Q: The target is an anti-sigma factor antagonist from Eubacteriales.

Target sequence: MNMIETDCGTYIRLMVEGRIDVTTSPKLQAQILSCFQKKNELVIDFLNVEYISSAGLRALLIGQKTAISKRGNMKLVNVNDTVMHVLKMSGFQNILNIEA

Starting nanobody: QVQLVESGGGLVQAGGSLRLACIASGRTSSLETMAWFRQAPGKEREFVAAILIGFDHTYYGESVKGRFTISRDNAKNTVYLQMNRLKPEDTAVYFCAAENDIVLDSAELRRADFWGQGTQVTVSS

Predicted structure:
């Protein structure tokens, strides 16, 4: 799993590539929290995310909690059908800010 | 330190309803997940339902989905289990559990940090 962070002025864009599983989710969680130490607006780009596990979903929920506590926003973009299905089956489409 | 106290158990006829409550006290501000488990004599603890405190997101064990509802009262640090259409197979001691972490996997909740003493639910035919 690779991550590329871009400073977009009013927000940070975090591009994630590969699989988000139990072994990679701690790194994703840490990077999201690091981004929120810099800015209150985060866009996570899922264009190259192939798979997400329950550990990855937990990392996203921790990020969402952090965004709320900072009165900011965390938005997921370019989510493919496979990952979107997992998010919807878990009921997270009502919790996470996902661009359709 | 967190203490959990269950209430609302009892004897009910099949098809009936009960509402369990779990009151959390102590250092409750860091709790992220609360859950219900149950244990029938001679069986392993079975996951029933969980709620993510900050999100009001809920998930259920397959055997109770559609019949049981977990909910909470933000002001009282209280979690409820509404049990409808009860069956004799629902007879068990029901335990409240709580965890400081967000937990989405019921297997991980078996190792939760905080547990209540349990309340008996008996469903007669």
């Amino acid at each position: 799993m690779n991550m590329i962070e871009t400073d977009c002025g009013t927000y940070i864009r975090l591009m994630v590539e590969g699989r988000i599983d139990v072994t990679t989710s701690p790194k994703l969680q840490a990077q999201i929290l690091s981004c929120f130490q810099k800015k209150n607006e985060l866009v996570i780009d899922f264009l190259n995310v192939e798979y997400i596990s329950s550990a990855g979903l937990r990392a996203l929920l921790i990020g969402q909690k952090t965004a709320i506590s900072k009165r900011g926003n965390m938005k997921l973009v370019n989510v493919n059908d496979t990952v979107m299905h997992v998010l919807k089956m878990s009921g997270f489409q009502n919790i996470l800010n996902i661009e359709a | 330190q967190v203490q959990l106290v269950e209430s609302g158990g009892g004897l009910v006829q099949a098809g009936g309803s009960l509402r369990l409550a779990c009151i959390a006290s102590g250092r409750t501000s860091s709790l992220e997940t609360m859950a219900w488990f149950r244990q029938a004599p001679g069986k392993e603890r079975e996951f029933v339902a969980a709620i993510l405190i900050g999100f009001d997101h809920t998930y259920y064990g397959e055997s109770v989905k559609g019949r049981f509802t977990i909910s909470r009262d933000n002001a009282k640090n209280t979690v409820y289990l509404q049990m409808n259409r009860l069956k004799p197979e629902d007879t068990a001691v029901y335990f409240c559990a709580a965890e400081n972490d967000i937990v989405l996997d019921s297997a991980e909740l078996r190792r939760a940090d905080f547990w209540g003493q349990g309340t008996q639910v008996t469903v007669s035919s």

A: The structures and binding effects discussed here are plausible, but they are computed rather than measured.

Q: Numbering each chain sequentially, what does the binder replacement E32R in CDR1 do?

A: Predicted binding is greatly reduced. The binder's E32 lies against the target's K65 and forms a salt bridge with it. Arginine yields no reliable model of the complex, plausibly because it sets one positive charge against another.

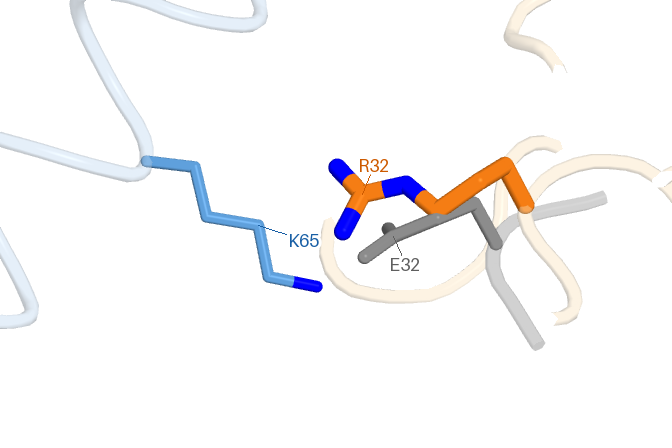
E32R beside target K65, with the old side chain gray, the new one orange and the target residue blue. These views use one predicted model apiece and draw its polar contacts as dashes; only those that persist from model to model count as bonds in the text.

Q: What about F55E, in CDR2?

A: The modelled interaction gets much weaker. F55 rests on the target's L61, Q64, K65 and I95, whereas the glutamate variant cannot be placed with confidence. A charged group probably suits this largely greasy patch poorly.

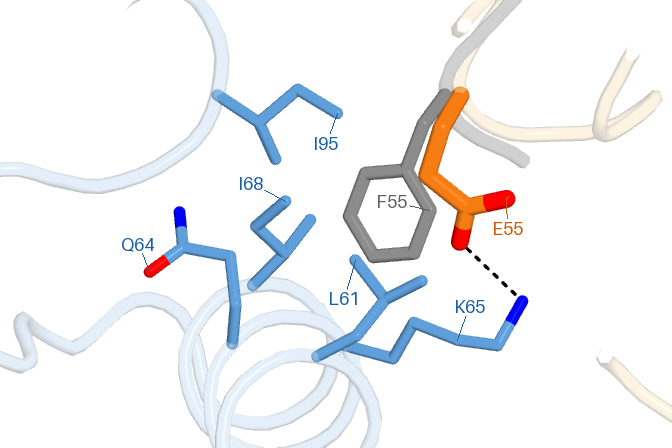
F55E with target L61, Q64, K65, I68 and I95.

Q: And L52F/D101N, spanning CDR2 and CDR3?

A: It is a far poorer predicted binder, with no dependable pose. Originally, L52 grazes target L61 and D101 forms a salt bridge with target R58. Added bulk, lost charge or both could be responsible.

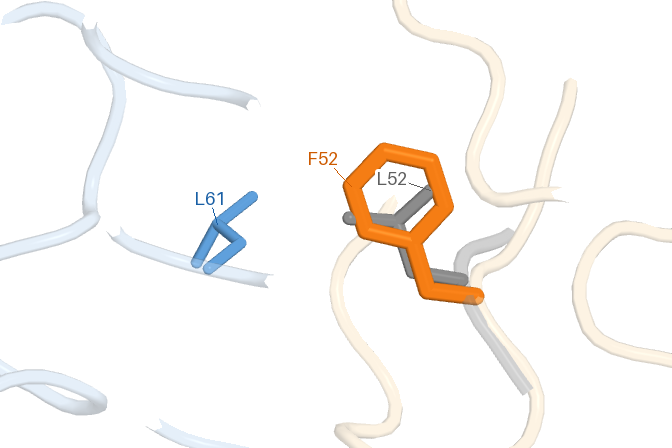
L52F beside target L61.

Q: How does E32D fare?

A: Predicted binding is improved, and this becomes the running best. Aspartate keeps the salt bridge to target K65 without glutamate's packing against it. The shorter side chain may hold the charge in place with less flexibility to lose.

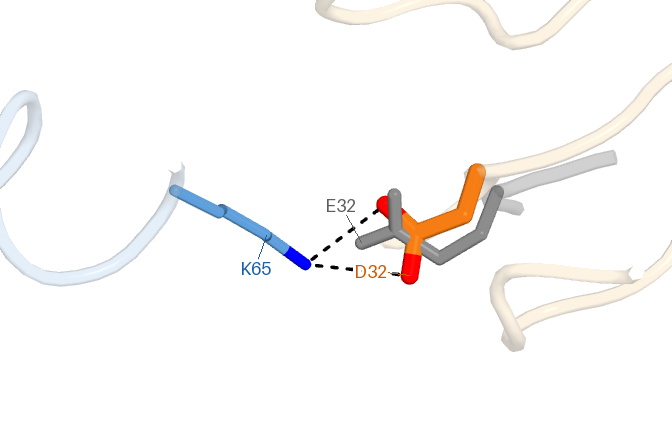
E32D beside target K65.

Q: With D32 carried forward, what does F55G do?

A: Predicted affinity is far lower. Glycine removes the ring that covers target L61, Q64, K65 and I95, and no convincing pose remains. Lost packing is a likely cause, perhaps along with a floppier loop.

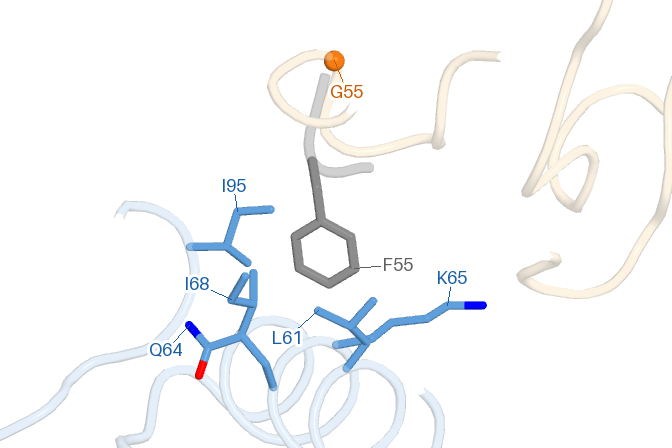
F55G laid onto the earlier design's pose, with target L61, Q64, K65, I68 and I95.

Q: What comes of D56E/V103I, in CDR2 and CDR3?

A: The pair is predicted to weaken binding. Neither position touches the target consistently, before or after, but the binder's H57 loses its packing against target G91. That suggests an indirect shift, which cannot be assigned to either replacement.

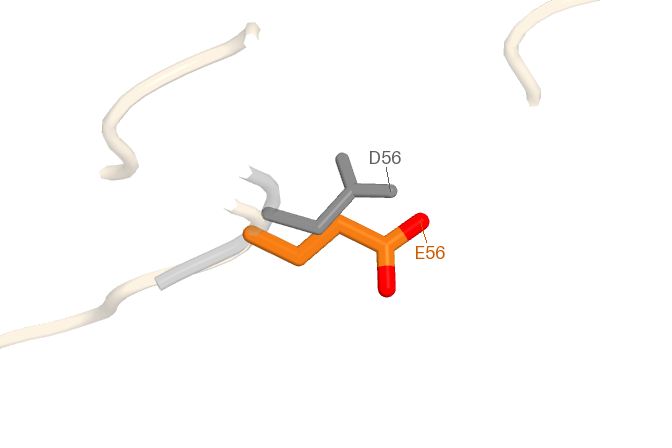
D56E, with no target residue close enough to draw.

Q: What happens with L104F in CDR3?

A: Predicted binding is essentially unchanged, so leucine stays. L104 nestles against target L57, R58, L61 and F92. Phenylalanine keeps these neighbours and also reaches S54, so the site seems to accept a larger hydrophobic group without rewarding it.

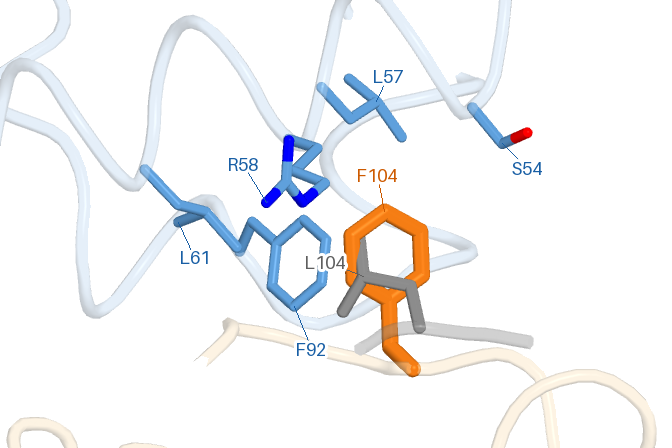
L104F with target S54, L57, R58, L61 and F92.

Q: And L52A/F55N, both in CDR2?

A: Predicted binding is sharply reduced, and the nanobody docks differently. A52 leaves target L61 for I68. N55 abandons the patch that phenylalanine covers, instead touching target I68 and hydrogen bonding to the backbone of G72. Together, the replacements probably remove too much hydrophobic surface to hold the original arrangement.

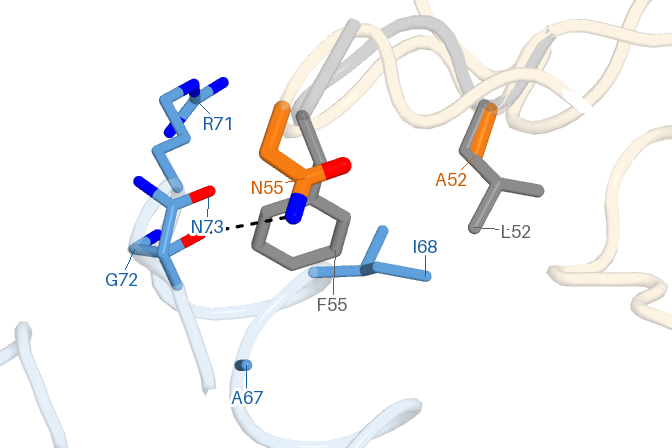
L52A/F55N, with the old binder laid onto the new pose and target A67, I68, R71, G72 and N73.

Q: How does D101Y do in CDR3?

A: It is a poorer predicted binder. The salt bridge to target R58 gives way to a glancing contact from tyrosine, whose neutral ring apparently cannot make up for the lost charge pairing.

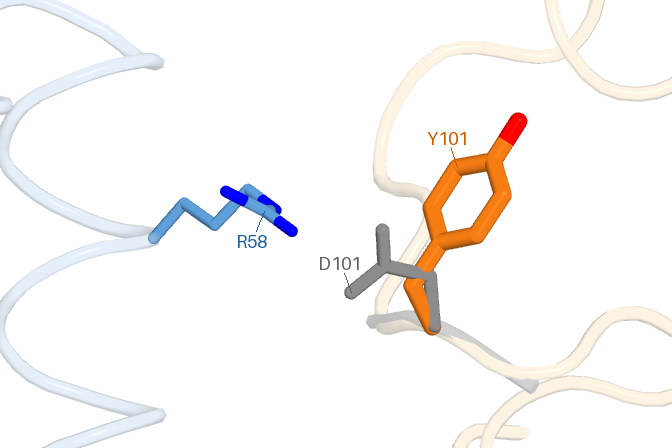
D101Y beside target R58.

Q: What about E99D, in the same loop?

A: Predicted affinity is about the same, and the replacement is not kept. Neither side chain makes lasting contact with the target, which fits the lack of effect.

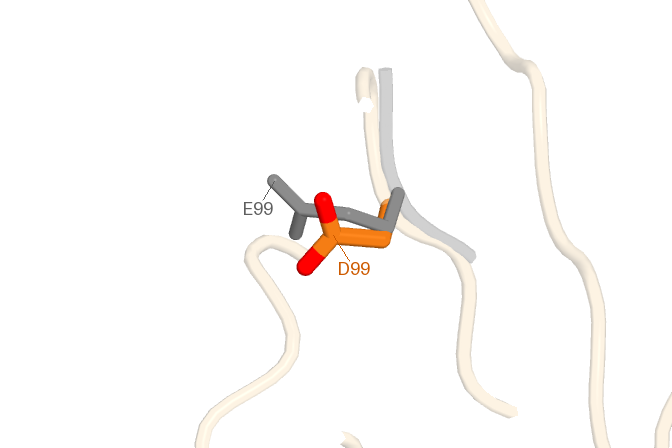
E99D, with no target residue near enough to show.

Q: What does L104I/S106P do, also in CDR3?

A: The modelled interaction gets stronger, and both replacements join D32 in the running best. I104 keeps target R58 and F92, gains S54 and loses L57 and L61. Position 106 has no stable contact either way. Isoleucine might fit better, or proline might stiffen the loop, but this trial cannot separate them.

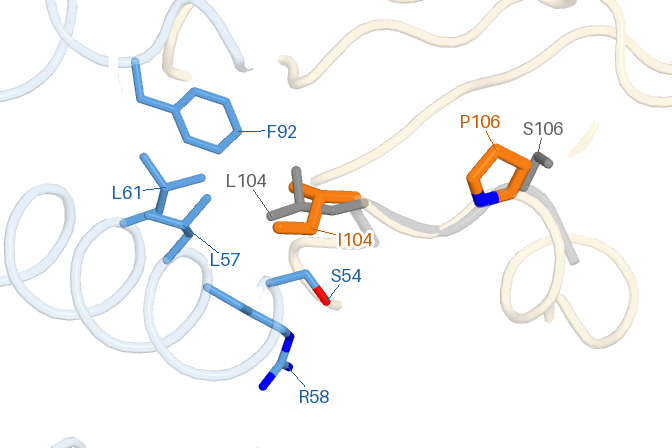
L104I/S106P with target S54, L57, R58, L61 and F92.

Q: On that background, how does F55L fare?

A: Predicted affinity is lower. Leucine still meets target L61, Q64 and I95 but here loses K65, against which the binder's D32 and I102 now pack. Hydrophobicity alone seems insufficient, as the broad aromatic ring probably fills this surface better.

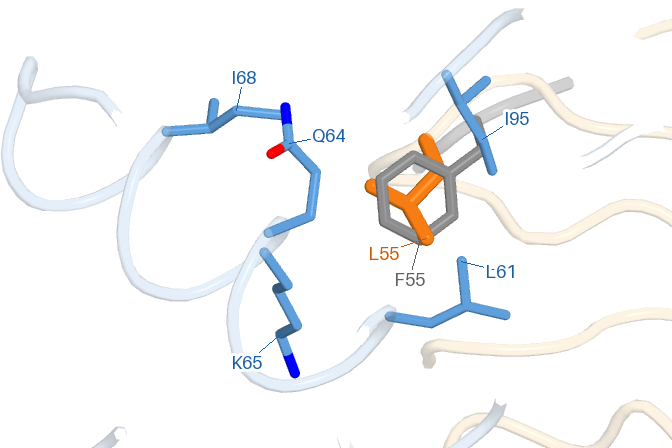
F55L with target L61, Q64, K65, I68 and I95.

Q: And L52A by itself?

A: It is predicted to weaken binding greatly, leaving no trustworthy pose. The light touch of L52 on target L61 does not explain so large an effect. Leucine may instead support the shape of CDR2.

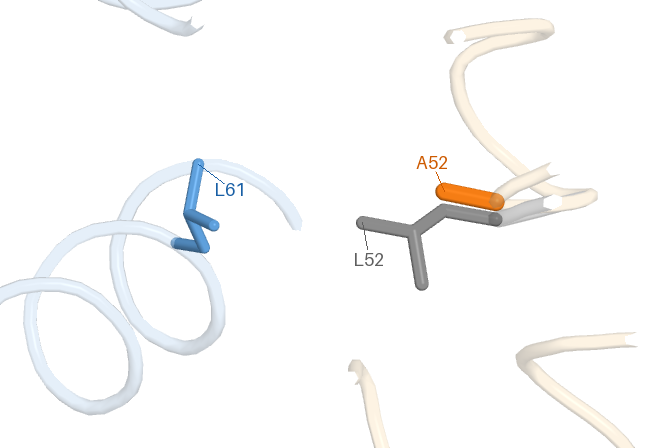
L52A beside target L61.

Q: What is the outcome of D32N/F55L?

A: This is a much poorer predicted binder. N32 packs against target K65 and hydrogen bonds to it, but the salt bridge is gone. L55 retains phenylalanine's partners, and the backbone of binder I53 gains a hydrogen bond to K65. Since F55L alone costs less, losing the negative charge probably adds to the damage despite the new contacts.

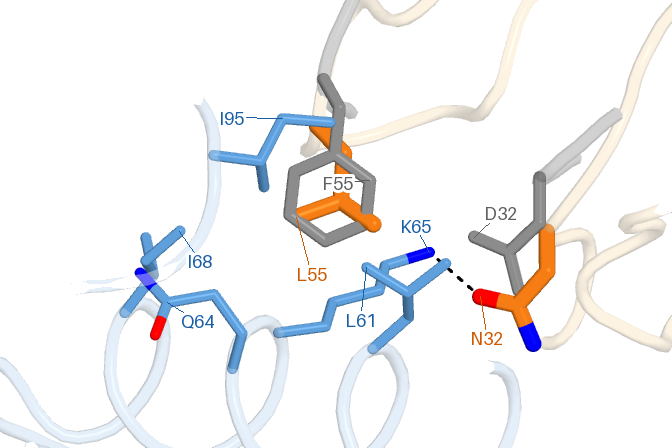
D32N/F55L with target L61, Q64, K65, I68 and I95.

Q: What about D32S?

A: Predicted binding is reduced. Serine offers target K65 a hydrogen bond in place of the salt bridge, suggesting that a neutral polar group is an incomplete substitute for an acid.

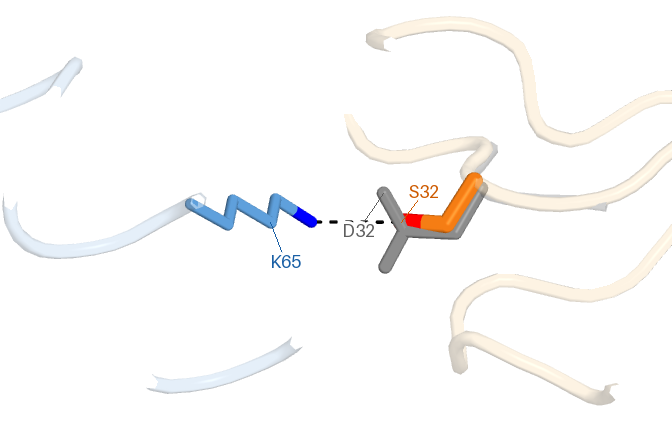
D32S beside target K65.

Q: How does F55L/H57Y in CDR2 turn out?

A: The modelled interaction gets far weaker. L55 touches the same target residues as F55. Y57 keeps histidine's hydrogen bond to the backbone of target S90 and its packing with F92 and I95, but loses G91. The drop exceeds that of F55L alone, so the larger tyrosine may fit poorly, at least alongside L55.

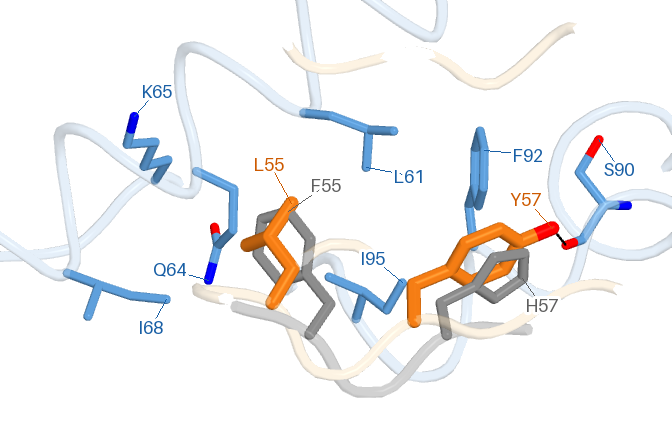
F55L/H57Y with target residues including L61, K65, S90, F92 and I95.

Q: And G54L, in the same loop?

A: Predicted affinity is higher, and the replacement is kept. Glycine has no persistent contact, whereas leucine reaches target K65 and I68. It probably extends the hydrophobic contact beside F55 by covering the isoleucine and the lysine's hydrocarbon stem.

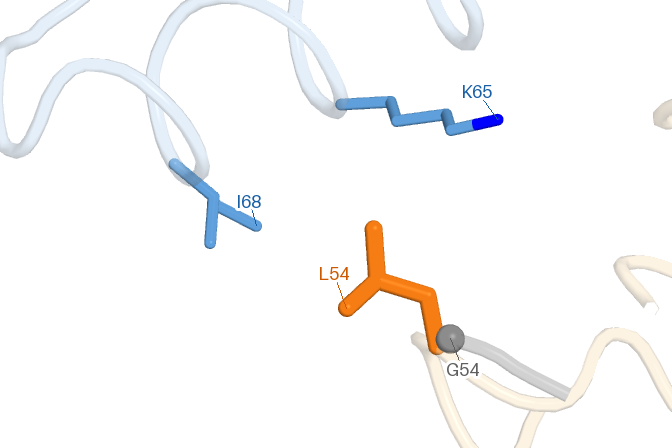
G54L with target K65 and I68.

Q: Which design is best overall?

A: The one carrying E32D/G54L/L104I/S106P. It is a far better predicted binder than the starting nanobody, with a confidently modelled interface.

Its sequence: QVQLVESGGGLVQAGGSLRLACIASGRTSSLDTMAWFRQAPGKEREFVAAILILFDHTYYGESVKGRFTISRDNAKNTVYLQMNRLKPEDTAVYFCAAENDIVIDPAELRRADFWGQGTQVTVSS

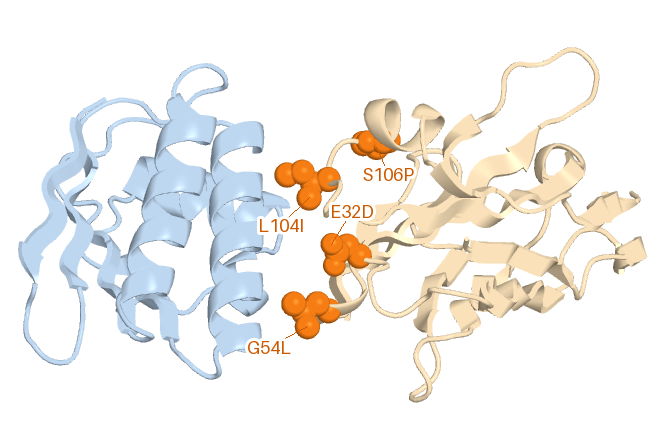
The whole final complex, with the target pale blue, the binder pale orange and side chains that differ from the start as orange spheres.

Q: What does this target want from a binder?

A: The predictions favor hydrophobic cover over its helical surface, together with an acid facing target K65. Aspartate serves best among the residues tried at binder position 32. In CDR2, they favor leucine at 54 against target K65 and I68, phenylalanine at 55 over L61, Q64, K65 and I95, and histidine at 57 bonding to the S90 backbone. The binder's L52 is worth preserving despite its slight contact.

In CDR3, I102, which is never varied, hydrogen bonds through its backbone to target R58 and lies against L61, I62 and K65. Position 104 suits a hydrophobic side chain near target F92, with isoleucine favored in combination with P106. D101 is preferred to tyrosine, although its salt bridge is not among the final model's contacts.

The predictions argue against neutralizing or reversing the charge at 32, shrinking L52, or trading the ring at 55 for a smaller or polar side chain. They also disfavor D56E/V103I, so even conservative replacements without direct target contacts deserve caution.